A minibinder against a deazaflavin-dependent oxidoreductase

The target was a nitroreductase family deazaflavin-dependent oxidoreductase from Nocardiaceae, possibly a single domain of it. Its site combined helices rich in phenylalanine and arginine with neighboring strands and loops.

Target sequence: MTIIGRVNHLASTHLAGRARAFSRFHQRRKAQGKGKLLDRFFGAPTFLLTVRGRKSGELRSVPLMLTRRGDDIVVCGSNGGSAKPPPWYLNLRDAGKAAVNVDGAQWEVTARNAEGAERDECWKLLNQTYPHFATYQKLTERVLPVVVLERVPVQH

Starting binder, with 64 residues and three helices: ENIFQELRKMKSPEAAYRKILEMFEKEVEKDKGNFASEEDYQEQLKDARTMAYLIYLNYLREDD

All structures and binding effects came from computation, and none was measured. Each mutant was built on and compared with the parent sequence, the best design at that point. Substitutions were always in the binder.

Mutant 1 was D40→W + D47→I + Y53→V. The aspartates had formed salt bridges with target R28 and R24, respectively, while Y53 had no steady partner. Owing to these substitutions, the predicted complex weakened greatly. The binder could not be placed reliably, perhaps because two charge pairs were gone.

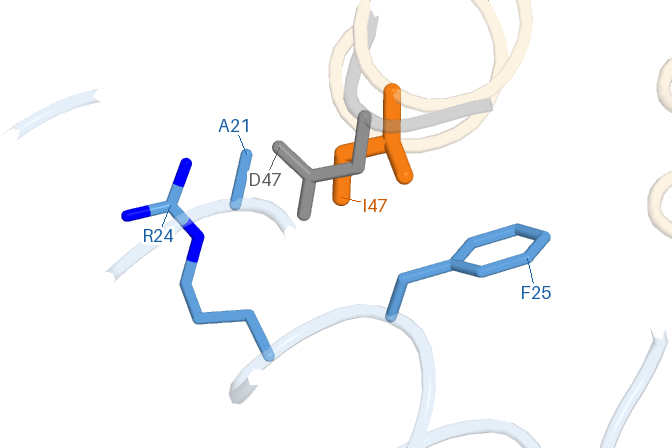
D47→I overlaid on the parent pose near target A21, R24 and F25, with the old side chain gray, the new one orange and target residues blue. The close-ups each come from a single predicted structure, whose polar contacts are dashed; the description keeps to bonds found in a majority of the models.

Mutant 2 was Y59→I + D64→H. Y59 had rested against target F42 and V62 and hydrogen-bonded to the P63 backbone; D64 had grazed target R54 and K55. Per the model, binding moved far downward. No dependable pose emerged, possibly because isoleucine lacked tyrosine's reach and hydroxyl.

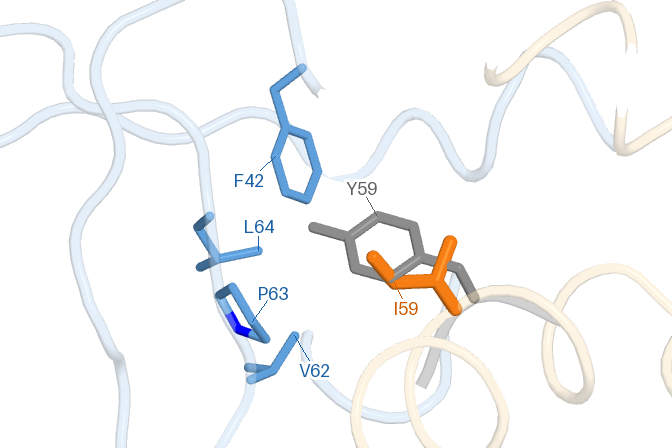
Y59→I overlaid on the parent pose near target F42, V62 and P63.

Mutant 3 was E27→Y + Q44→M + E62→G. E27 had paired with target R29 and R40, Q44 had lain against target F25 and R28, and E62 had no steady contact. For this trio, the model expected binding to rise sharply, and it became the parent sequence. In a shifted pose, Y27 nestled against target F22, F25 and L38 and hydrogen-bonded to H26 and R29. M44 covered target A21, F22 and F25, while G62 brushed target P87. Better burial of the phenylalanines probably helped, though no substitution was isolated.

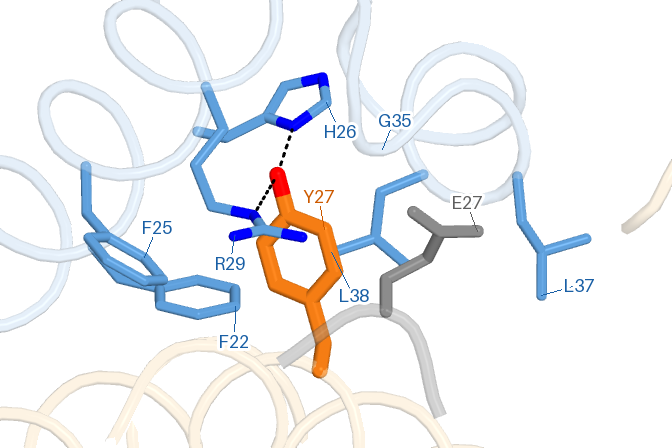
E27→Y among target F22, F25, H26, R29 and L38.

Mutant 4 was V28→A + D31→L. V28 had touched target F22, while D31 had met target F25 and paired with R29. A quick computed verdict: the pair seemed to hurt binding badly. No pose was trustworthy, plausibly because packing and charge pairing were reduced together.

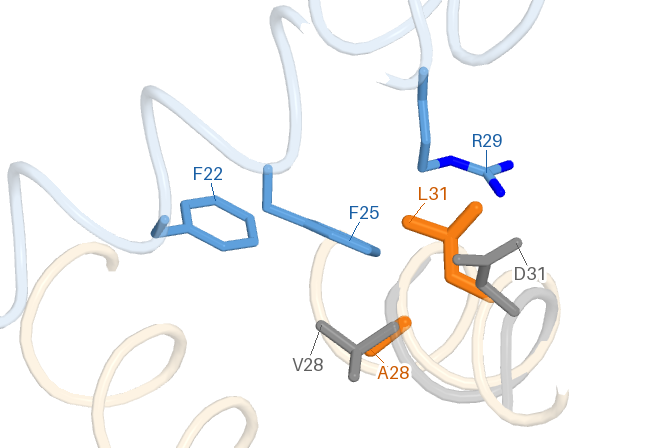
V28→A and D31→L overlaid on the parent pose near target F22, F25 and R29.

Mutant 5 was I20→W + M23→F. Both old residues had pressed on target F41, and M23 also on target L37. With these substitutions, the modelled complex weakened severely. The binder moved and neither new ring kept a steady contact, suggesting too much bulk around target F41.

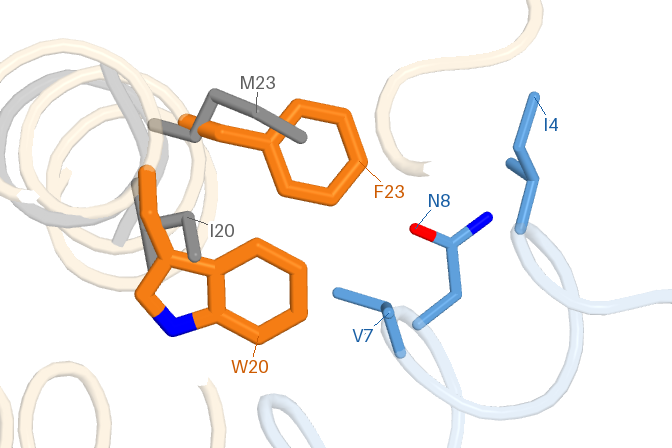
I20→W and M23→F with target I4, V7 and N8, the old binder overlaid on the new pose.

Mutant 6 was Y27→L + F35→I + E43→Q. Y27 had hydrogen-bonded to target H26 and R29, F35 had touched target F25, and E43 had paired with target R18. Predicted binding moved steeply downward. The pose changed, leaving L27 skimming target L37 and R40, I35 grazing target Q32, and Q43 against target R24. Lost polar anchors may have let the binder slide.

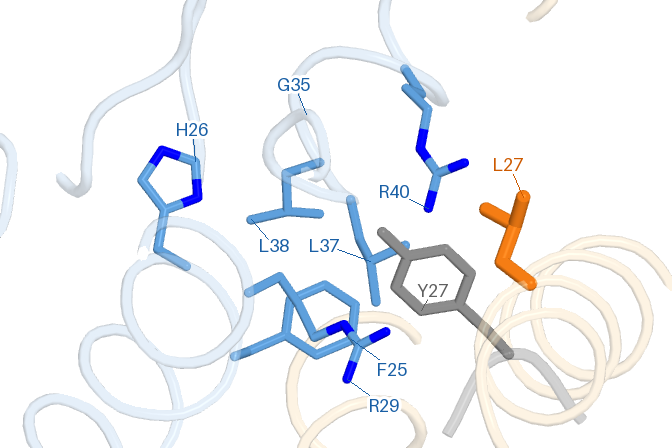
Y27→L with target H26, R29, L37 and R40.

Mutant 7 was E6→R + Y27→F + M51→Q. E6 had paired with target R40, Y27 had bonded to target H26 and R29, and M51 had sat among target A19, F22 and P63. The model expected binding to fall heavily. It found no reliable placement; charge repulsion, the missing hydroxyl and an amide in a greasy patch were all possible causes.

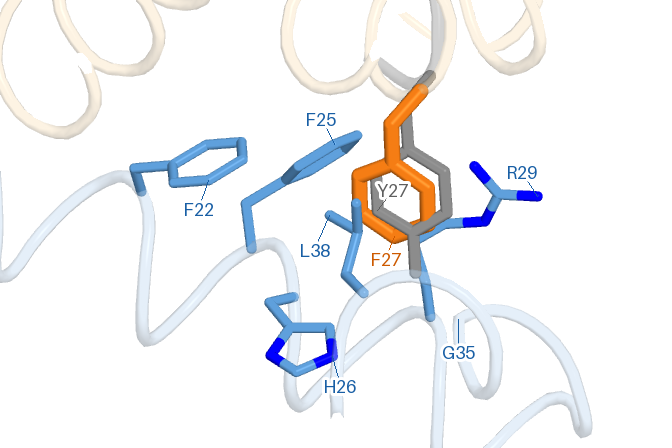
Y27→F with target F22, F25, H26 and R29.

Mutant 8 was E6→F + R8→E + V28→L. E6 had paired with target R40, R8 had hydrogen-bonded to the side chain and backbone of target N79, and V28 had touched target F22. In the prediction, these seemed to hurt binding greatly. The pose was unresolved, perhaps because the binder's first helix lost two polar attachments.

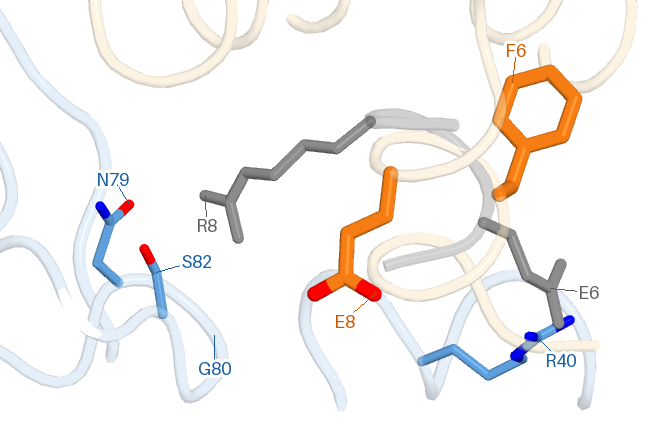
E6→F and R8→E overlaid on the parent pose near target R40 and N79.

Mutant 9 was L7→A + R8→Y. L7 had leaned on target F41, and R8 had bonded to target N79. Owing to the pair, the computed complex became far weaker. No credible pose remained. Alanine was probably too short to cover the ring, and tyrosine a poor replacement for arginine's hydrogen-bond donors.

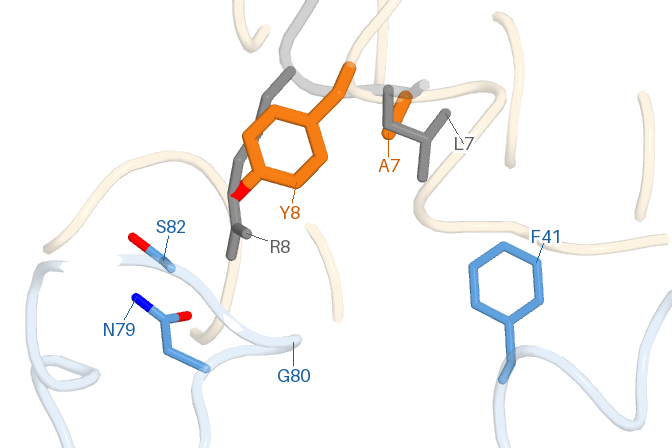
L7→A and R8→Y overlaid on the parent pose near target F41 and N79.

Mutant 10 was E6→D + F24→L + A48→P. E6 had paired with target R40, F24 had fitted among target F22, L38, F41 and F42, and A48 had touched target F22. Per the model, binding dropped far below that of the parent sequence. Placement was uncertain. Leucine may have underfilled the hydrophobic cluster, and proline may have distorted the binder's third helix.

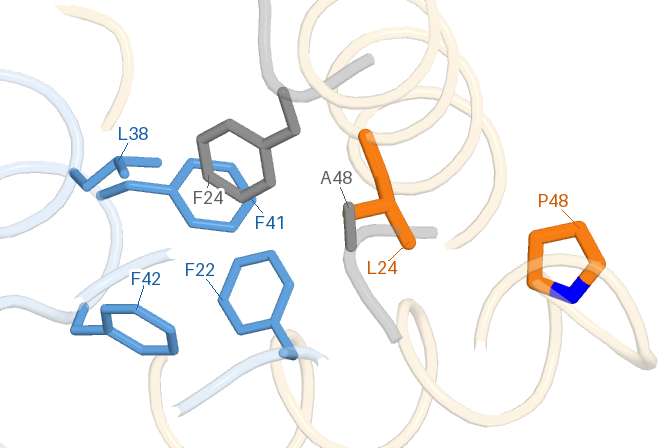
F24→L and A48→P with target F22, L38, F41 and F42.

Mutant 11 was N58→L + Y59→L. Both old residues had contacted target V62, with hydrogen bonds from N58 to the target S61 backbone and from Y59 to target W88. For this pair, binding was expected to fall sharply. The binder relocated, with L58 on target R6 and L10 and L59 unengaged. The directional bonds had presumably helped fix its position.

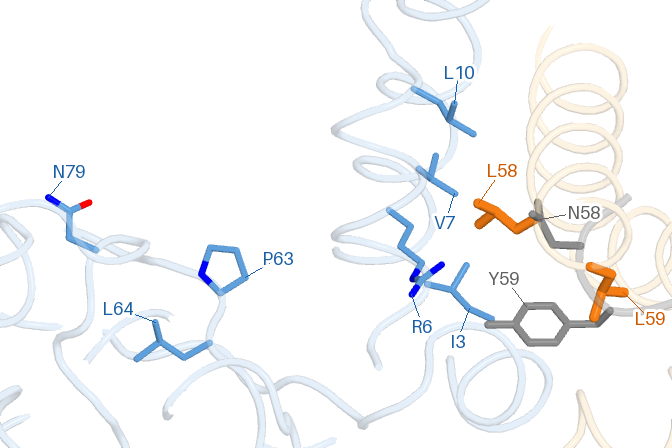
N58→L and Y59→L with target R6, L10 and P63.

Mutant 12 was A48→E + Y59→I. A48 had faced target F22, and Y59 had engaged target V62 and W88. The computed effect on binding looked very harmful. No pose was convincing. A charge beside a phenyl ring was a likely burden, though Y59→I had also featured in mutant 2.

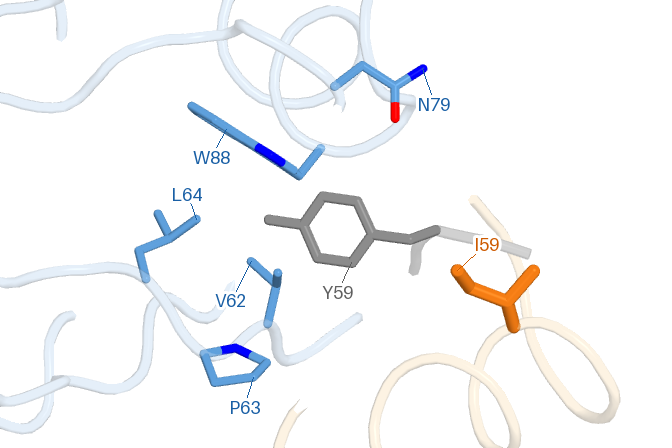
Y59→I overlaid on the parent pose near target V62, P63 and W88.

Mutant 13 was R8→M + M44→Q. R8 had bonded to target N79, and M44 had covered target A21, F22 and F25. The substitutions left the predicted complex much weaker. In an altered pose, M8 had no steady partner and Q44 only brushed target K30. Lost hydrogen bonding, lost nonpolar cover or both could have been responsible.

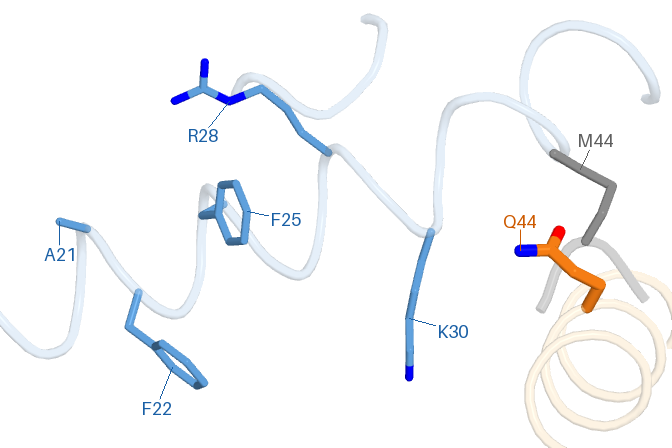
M44→Q with target A21, F22, F25 and K30.

Mutant 14 was R8→K + L54→I. R8 had bonded to target N79, and L54 had rested on target P63. Per the model, binding moved a long way downward. I54 kept its contact, but K8 only grazed target N79 and S82, and binder L7 and M23 lost hold of target F41. Positive charge alone apparently did not replace arginine's bonding geometry, although isoleucine's branching may also have mattered.

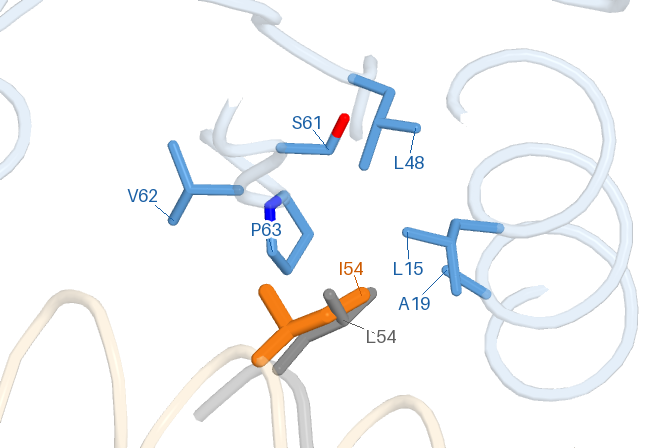
L54→I with target L15, A19, V62 and P63.

Mutant 15 was R8→L + F35→Y + A48→I. The old residues had contacted target N79, F25 and F22, respectively. The model expected a large fall in binding. The binder shifted, with L8 just reaching target G80, Y35 on target R28, and I48 on target F25 and L37. Missing hydrogen bonds and crowding at binder position 48 were plausible reasons.

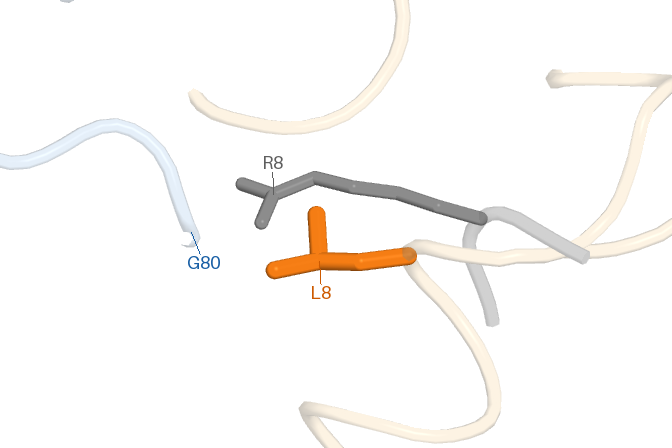
R8→L near target G80, the old binder overlaid on the new pose.

Mutant 16 was Q5→M + I20→L + D47→S. Q5 had skimmed target L139, I20 had touched target F41, and D47 had paired with target R18 beside A21 and F22. In the model, the set seemed roughly binding-neutral, and it was not kept. M5 had no steady contact, L20 still met target F41, and S47 lay against target R18. Binder E43 gained a hydrogen bond to that arginine, perhaps offsetting the lost salt bridge.

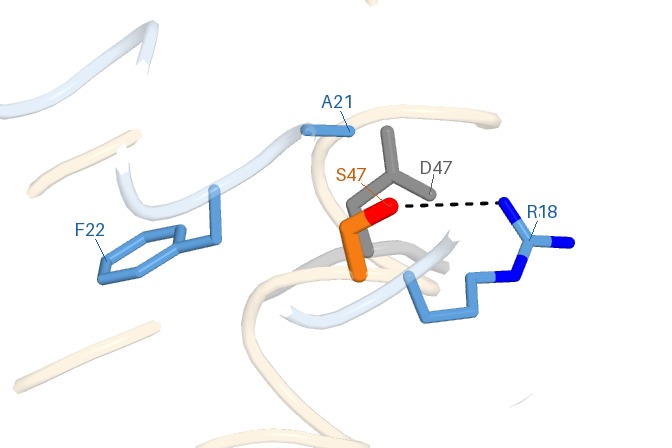
D47→S with target R18, A21 and F22.

Mutant 17 was Y27→E + K30→E. Y27 had packed against target F22, F25 and L38 and bonded to H26 and R29, whereas K30 had no steady partner. Owing to this pair, the predicted complex strengthened, and the mutant became the parent sequence. Both glutamates formed salt bridges with target R29, and E27 also touched target F25 and L38 and bonded to the G35 backbone. Better charge matching was the likely benefit, and the tyrosine appeared dispensable in this setting.

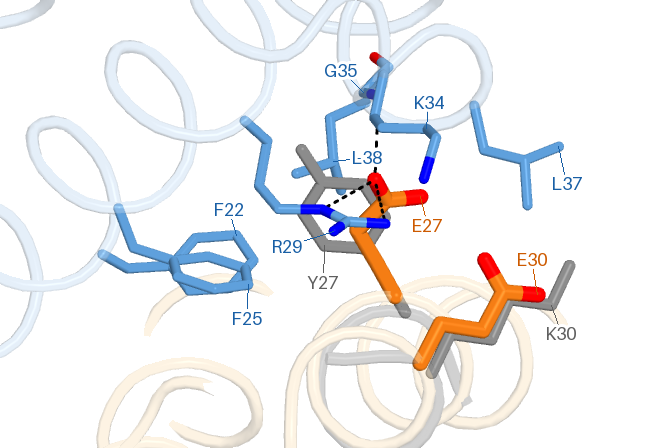
Y27→E and K30→E with target F25, R29, G35 and L38.

Mutant 18 was F24→S + Y53→V + N58→L. F24 had sat among target F22, L38 and F41, N58 had engaged target S61 and V62, and Y53 had no steady contact. Relative to the new parent sequence, modelled binding moved far downward. No reliable pose was found, probably reflecting the loss of a central ring and a backbone-binding amide.

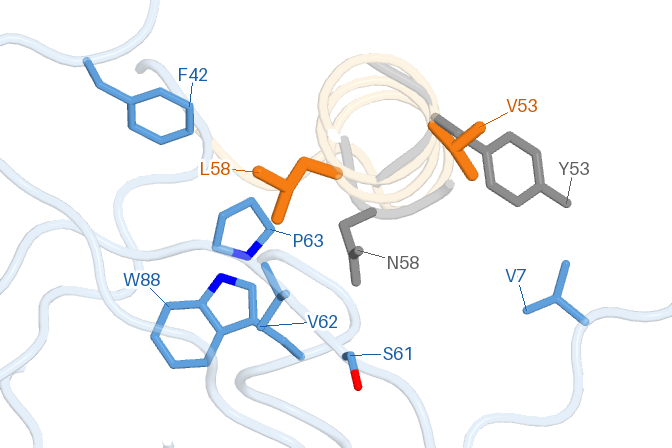
Y53→V and N58→L overlaid on the parent pose near target S61, V62 and P63.

Mutant 19 was E43→S + D63→S. E43 had paired with target R18, and D63 had lightly touched target R60 and P87. For these serines, the model expected binding to fall steeply. S43 scarcely reached target R18, S63 had no steady partner, and the pose shifted. The salt bridge may have helped align the binder's third helix.

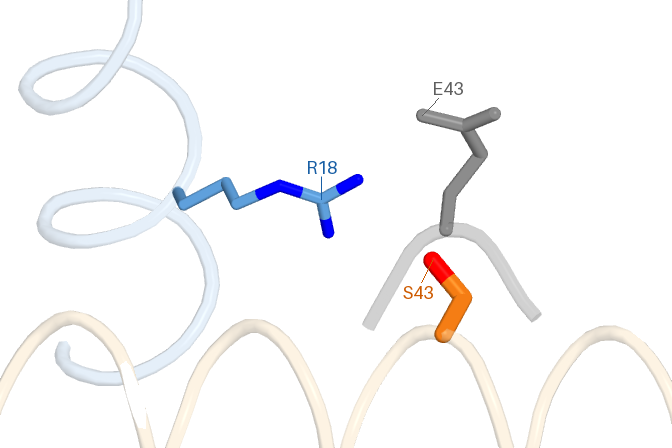
E43→S beside target R18.

The best design overall was mutant 17, which differed from the start by K30→E + Q44→M + E62→G, position 27 having returned to glutamate. It was predicted to bind far better than the starting binder, with a confidently modelled interface.

Final sequence: ENIFQELRKMKSPEAAYRKILEMFEKEVEEDKGNFASEEDYQEMLKDARTMAYLIYLNYLRGDD

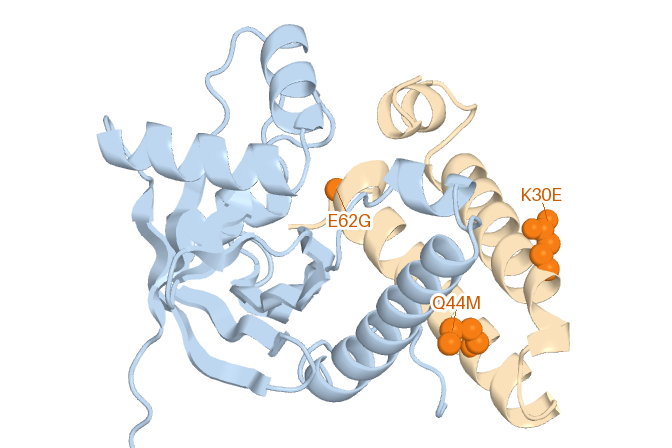
The final complex, with the target pale blue, the binder pale orange and side chains that differ from the start as orange spheres.

Overall, the predictions favored a nonpolar center over target F22, F25, L38 and F41. On the binder this meant aromatic F24, flexible M44 and M51, small A48, and medium-sized hydrophobic residues at 7, 20 and 23. Around it they favored acids facing arginines: binder E27, E30 and D31 at target R29, binder E43 at target R18, and binder E6 at target R40. At the edges they favored binder R8 bonding to target N79, binder N58 bonding to target S61, and binder Y59 against target V62. Serine at 47 and leucine at 20 were tolerated together. Since substitutions always came in groups, each preference remained an inference, but the predictions argued against large rings at 20 and 23, smaller residues at 24, bulk, charge or proline at 48, neutral residues at 43, and replacing binder R8, N58 or Y59.